# A minibinder against a response regulator receiver domain

The target is a response regulator receiver domain-containing protein from Sphingobacteriaceae, and the binder has 87 residues.

Target sequence: MKRVLVVDDNQEILDVIKILMELNGYEVKCINSGLNLSDSVIDYDPNIILLDIVLGDIDGRDLCRYLKGDPRTQHIPIIIISASDTIYSAGEKTCNAETFIPKPFDIQYLLTQVETYVN

Starting binder: SNKELLKQLREMEKKLERLFKQMAEMGPPYASRSNLDYAVKQIEKVYQRFIDESEDKELKKRMKKEKKEKVKKYKKLAEEVLERLAQ

Backbone model:
Amino acid sequence: MKRVLVVDDNQEILDVIKILMELNGYEVKCINSGLNLSDSVIDYDPNIILLDIVLGDIDGRDLCRYLKGDPRTQHIPIIIISASDTIYSAGEKTCNAETFIPKPFDIQYLLTQVETYVN
Amino acid sequence: SNKELLKQLREMEKKLERLFKQMAEMGPPYASRSNLDYAVKQIEKVYQRFIDESEDKELKKRMKKEKKEKVKKYKKLAEEVLERLAQ
């Protein structure tokens, strides 16, 4: 069973994604904060991470870069899911996420992207 | 067992119902034709999966009837939500 880690501080979004992934045969862990994300990733060992950019005072793009730079976690695909103006407004903050999905999202498109990268 | 299979179906049915309700309550743009139609399609797929997994002819017949009724119900609900939001 493939494992999905979802990181977003909006509980409504977490609830929708959790249900969607579980219905499609994924095990899911939801985290509402970017604090200690690296430890959570190592402990859960996800096959894919869905990551919001805005996580309180933490920028998810910095977390993405950190995970991609760490030999223990760099193999894990990351999809950024965030508001479209946040995705396109901060050109100097880049990361090696597999793809970016703007909020609000089409749930079928989200599922298709997860299926593409979770393998 | 038939009891365990039905229990699993009911659990997934509850989750689908929650998904539909959550998107409808969040409103546009999450209460979109695409998202609501997807939820209805998933109800059909979940029922079909459990029908295919069953070896009990009477249970298959029951689940096929329930599938048809549920899909019809949620298709109607999706149209009602979309009509309200279009006003």

The site combines a target helix bearing Val16, Ile19 and Leu23, edged by acidic residues, with the loop from Lys103 to Asp106 and the helix beginning at Ile107. The binder meets it with two helices and their connecting loop. All structures and changes in binding described here are computed, not measured.

## Trial 1: Tyr38Phe

Tyr38, in binder helix 2, rests against target Ile107, Gln108 and Leu111. The predicted effect of Tyr38Phe on target engagement is a large improvement, and the variant becomes the current lead. Phenylalanine keeps the same partners, while binder Gln42 gains a hydrogen bond to target Asn24. The hydroxyl at the ring's tip was probably a poor fit for this mostly nonpolar patch.

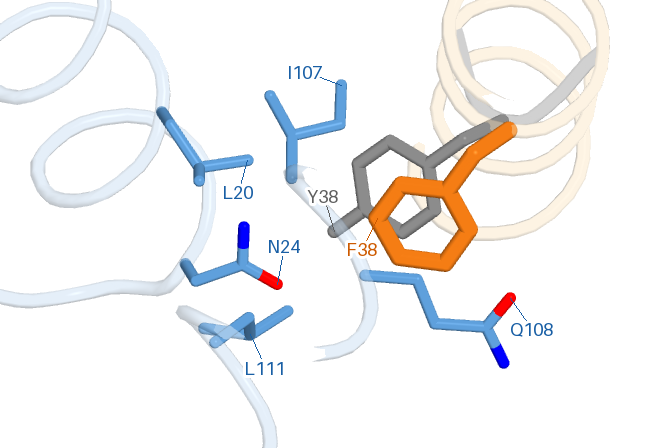
Tyr38Phe, with the old side chain gray, the new one orange, and target Leu20, Asn24, Ile107, Gln108 and Leu111 blue. Here and below, any dashes link polar atoms that lie close in one sampled model; only those that persist from model to model count as bonds in the text.

## Trial 2: Pro29Glu

Pro29, in the binder loop, lies against target Pro104. With Pro29Glu installed, the design is expected to be a superior binder, and the mutation is carried forward. Glutamate still meets Pro104, and binder Met26 now reaches target Ile13. No salt bridge appears, so the benefit may come from lifting proline's constraint on the backbone.

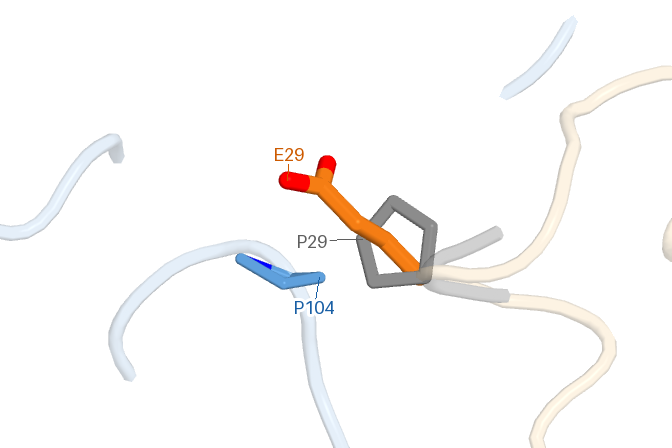
Pro29Glu beside target Pro104.

## Trial 3: Leu16Ala + Gln22Leu

In binder helix 1, Leu16 touches target Leu23, and Gln22 touches target Asp15 and Val16. Leu16Ala + Gln22Leu is a predicted gain for binding, and both mutations join the current lead.

Each position keeps its partners, but the surroundings shift. Binder Arg18 gains a salt bridge to target Asp15, binder Met23 reaches target Val16, and binder Leu19 trades target Ile19 for Ile107. Binder Met26 and Tyr30 leave target Ile13. Leucine plausibly suits the nonpolar Val16 better than glutamine does, though neither mutation can be credited alone.

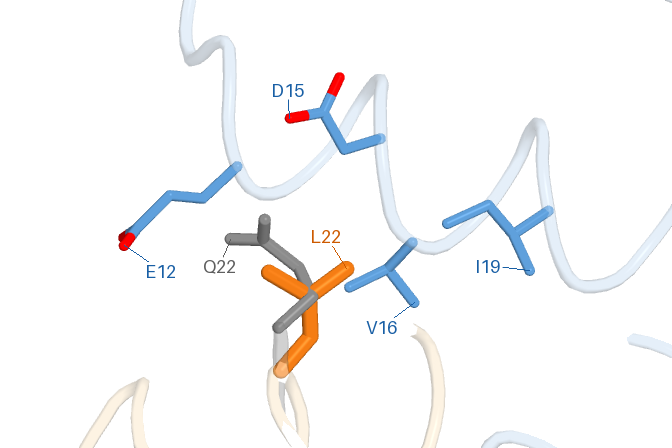
Gln22Leu among target Glu12, Asp15, Val16 and Ile19.

## Trial 4: Lys15Ala

Lys15, in binder helix 1, forms a salt bridge with target Glu22 and leans on target Leu23. The Lys15Ala variant yields parity in predicted affinity, so the current lead stands. Alanine only grazes target Ile19 and Leu23. The lost salt bridge may be worth little, as is common where water competes for charges.

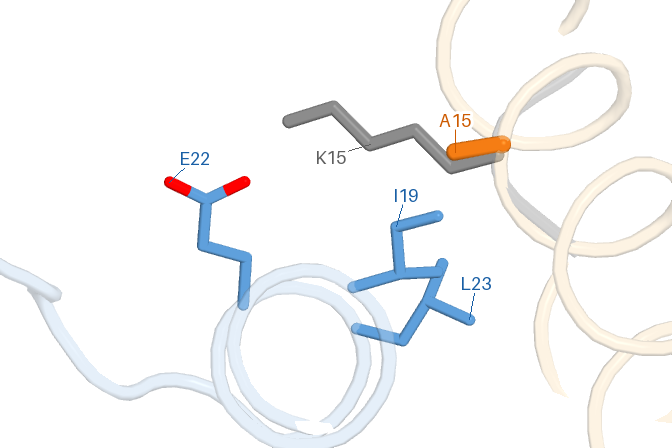
Lys15Ala with target Ile19, Glu22 and Leu23.

## Trial 5: Ala39Arg

Ala39, in binder helix 2, makes faint contact with target Ile107. Ala39Arg greatly weakens modelled binding and is dropped. Arginine finds no stable partner, although binder Leu19 gains target Val16 and Leu20, and binder Met26 regains target Ile13. These contacts do not explain the loss; a long, charged side chain may simply be hard to accommodate here.

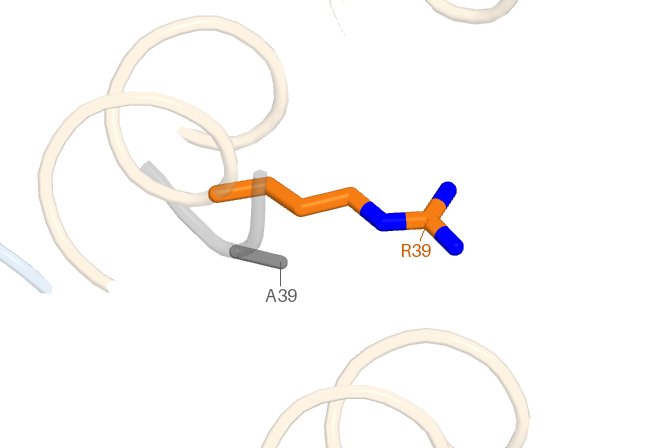
Ala39Arg, with no target residue near enough to draw.

## Trial 6: Met12Asp

Met12, in binder helix 1, sits against target Leu23. Met12Asp leaves predicted engagement comparable to that of the current lead and is not adopted. Aspartate still touches Leu23, while binder Ala16 loses it. Tolerance of so different a residue suggests a peripheral position.

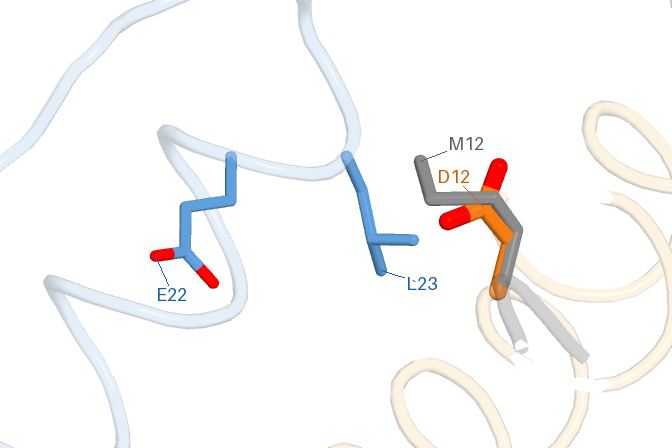
Met12Asp near target Glu22 and Leu23.

## Trial 7: Lys15Gln

Binder Lys15 pairs with target Glu22 and contacts target Leu23. With Lys15Gln installed, the design is expected to be an equivalent binder, and lysine stays. Glutamine lies against target Ile19 instead, and binder Met12 parts from Leu23. As with alanine, the salt bridge appears dispensable.

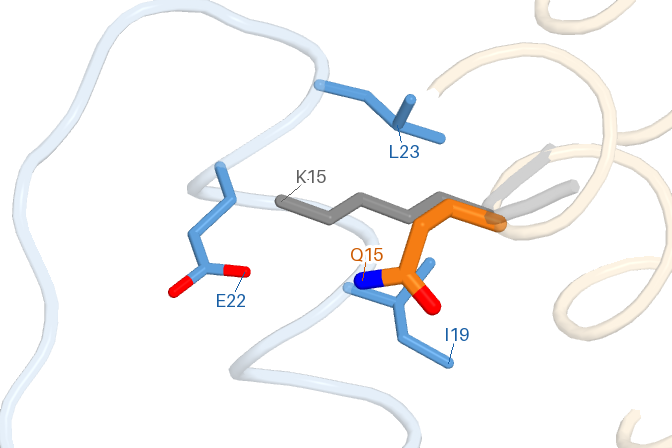
Lys15Gln with target Ile19, Glu22 and Leu23.

## Trial 8: Phe38Asn

Binder Phe38 covers target Ile107, Gln108 and Leu111. Phe38Asn is computed to be binding-neutral and is not retained. Asparagine keeps Ile107 and Gln108 but misses Leu111, and binder Leu19 loses Ile107. Since a small polar residue serves, tyrosine's disadvantage probably reflects the placement of its hydroxyl more than polarity itself.

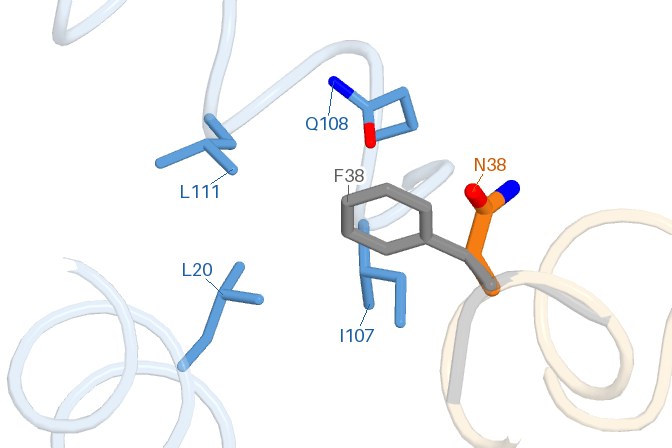
Phe38Asn among target Leu20, Ile107, Gln108 and Leu111.

## Trial 9: Glu29Met

Glu29, in the binder loop, adjoins target Pro104. The Glu29Met variant matches the current lead in predicted affinity, and glutamate remains. Methionine makes the same contact, suggesting that the negative charge is unnecessary.

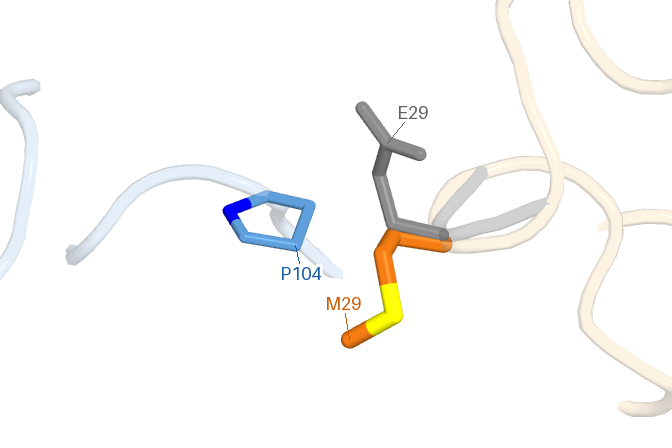
Glu29Met beside target Pro104.

## Trial 10: Lys45Arg

Lys45, in binder helix 2, donates a hydrogen bond to target Asn24. Lys45Arg leaves modelled binding about as it is and is set aside. Arginine preserves the charge but only brushes Asn24, so that hydrogen bond probably contributes little.

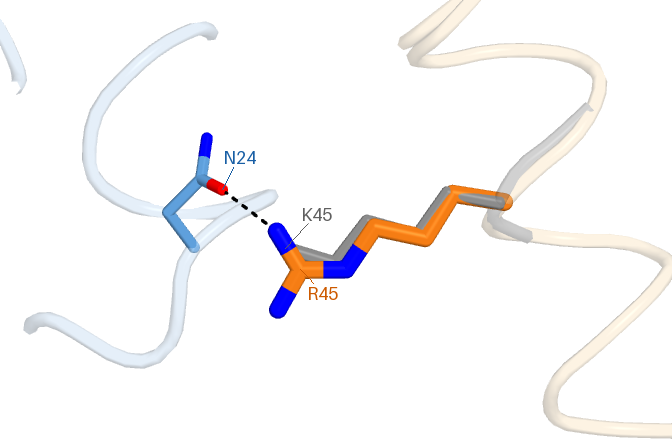
Lys45Arg near target Asn24.

## Trial 11: Gln42Asn

Gln42, in binder helix 2, touches target Leu23 and hydrogen-bonds to target Asn24. Gln42Asn has no clear effect on predicted engagement, and the current lead holds. Both interactions survive, presumably because the shorter side chain still brings its amide within reach.

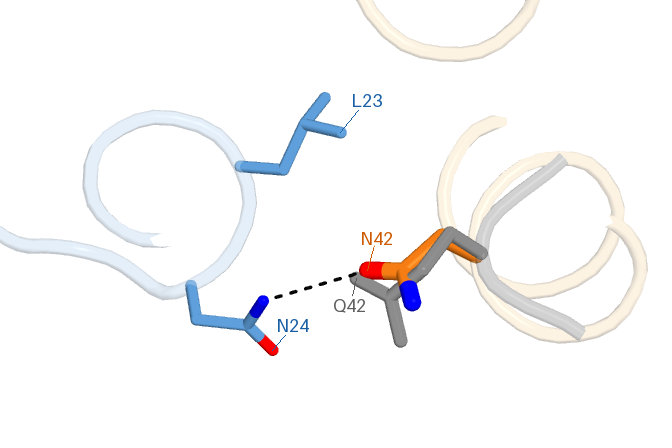
Gln42Asn with target Leu23 and Asn24.

## Trial 12: Phe38Ile

The ring of binder Phe38 spans target Ile107, Gln108 and Leu111. With Phe38Ile installed, the binder is predicted to be equivalent, and phenylalanine stays. Like asparagine, isoleucine retains Ile107 and Gln108 without Leu111, while binder Leu19 loses Ile107. An aromatic ring seems optional here.

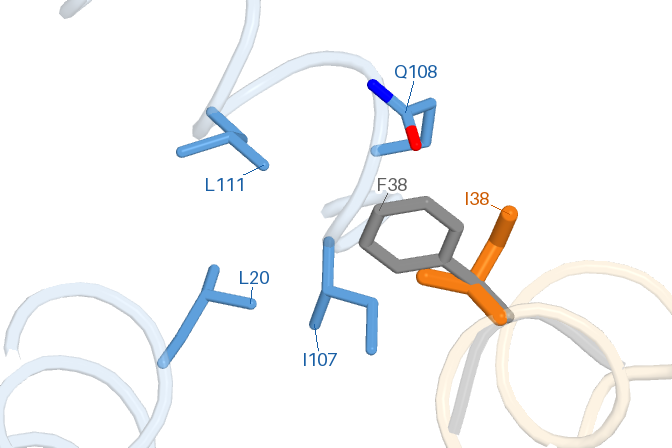
Phe38Ile among target Leu20, Ile107, Gln108 and Leu111.

## Trial 13: Tyr30Phe

Tyr30, in the binder loop, lies over target Pro104 and Phe105. Tyr30Phe is neutral for predicted binding and is not carried forward. Phenylalanine keeps both partners and adds target Ile13. Unlike at binder position 38, the hydroxyl appears to matter little.

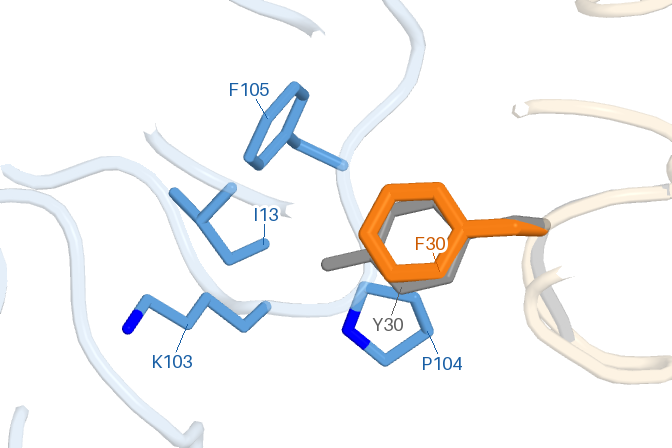
Tyr30Phe with target Ile13, Lys103, Pro104 and Phe105.

## Trial 14: Tyr30Met

Here methionine replaces the binder ring that meets target Pro104 and Phe105. The Tyr30Met variant shows parity in computed affinity, so tyrosine remains. Methionine keeps only Phe105. Binder Leu19 moves from target Ile107 to Val16, which binder Met26 releases. A flexible nonpolar side chain against Phe105 may be sufficient.

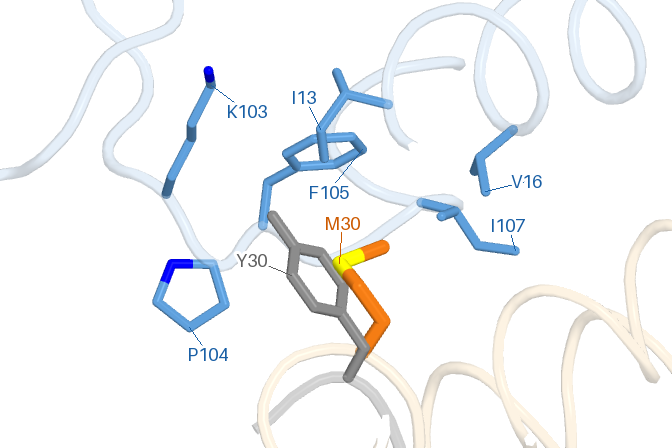
Tyr30Met with target Ile13, Val16, Lys103, Pro104, Phe105 and Ile107.

## Trial 15: Asn35Ile + Phe38Asp

Asn35, in binder helix 2, hydrogen-bonds to the target backbone at Phe105 and Ile107 and nestles against Ile107. Binder Phe38 contacts target Ile107, Gln108 and Leu111. Asn35Ile + Phe38Asp greatly weakens predicted binding, and the pair is discarded.

Isoleucine cannot make those side-chain hydrogen bonds and merely skims Phe105 and Ile107. Aspartate touches Ile107 but brings its negative charge close to target Asp106. Among other rearrangements, binder Arg18 loses its salt bridge to target Asp15. Lost hydrogen bonds and charge repulsion are both plausible causes, and this trial cannot separate them.

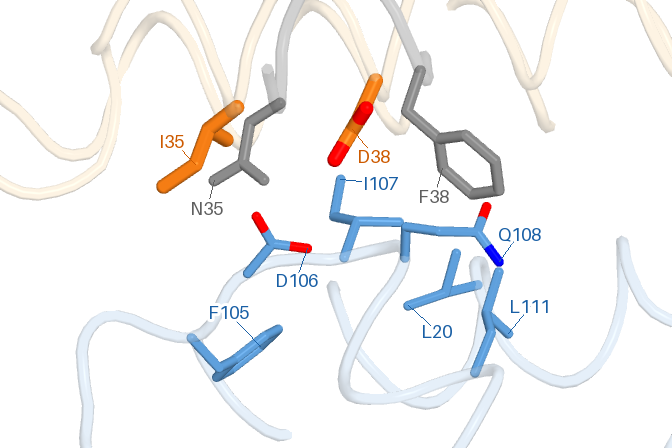
Asn35Ile + Phe38Asp among target Leu20, Phe105, Asp106, Ile107, Gln108 and Leu111.

## Trial 16: Glu29Phe

Binder Glu29 rests on target Pro104. Predicted engagement with Glu29Phe is comparable to that of the current lead, which is kept. Phenylalanine also contacts Pro104. The similar showing of glutamate, methionine and phenylalanine suggests that replacing proline is what counts.

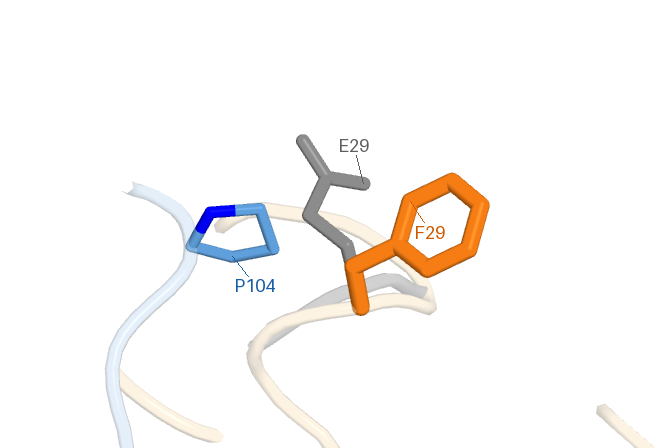
Glu29Phe beside target Pro104.

## Leu16Ala + Gln22Leu + Pro29Glu + Tyr38Phe

The best design overall carries these four mutations. Its interface is modelled with confidence, and it is predicted to bind far better than the starting binder.

Final binder: SNKELLKQLREMEKKAERLFKLMAEMGPEYASRSNLDFAVKQIEKVYQRFIDESEDKELKKRMKKEKKEKVKKYKKLAEEVLERLAQ

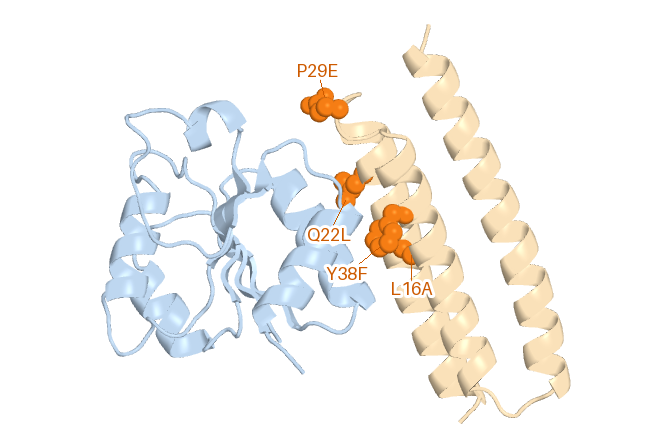
The final complex, with the target pale blue, the binder pale orange, and side chains that differ from the start as orange spheres.

## What the predictions favor

The predictions favor a largely nonpolar face on binder helix 1, with Leu19, Leu22, Met23 and Met26 covering the target around Val16 and Ile107. Leu22 is supported only together with Ala16. Polar binder residues border this face: Arg18 pairs with target Asp15, Ser34 bonds to target Asp106, Asn35 holds the target backbone, and either amide at position 42 meets target Asn24. Most of these roles are inferred from contacts rather than isolated by mutation.

Binder position 38 accepts phenylalanine, isoleucine or asparagine, and position 30 takes an aromatic residue or methionine. Positions 12, 15 and 45 tolerate the substitutions tried. The predictions disfavor tyrosine at 38, proline at 29, arginine in place of the small Ala39, and the loss of Asn35 combined with an acidic residue at 38, beside target Asp106.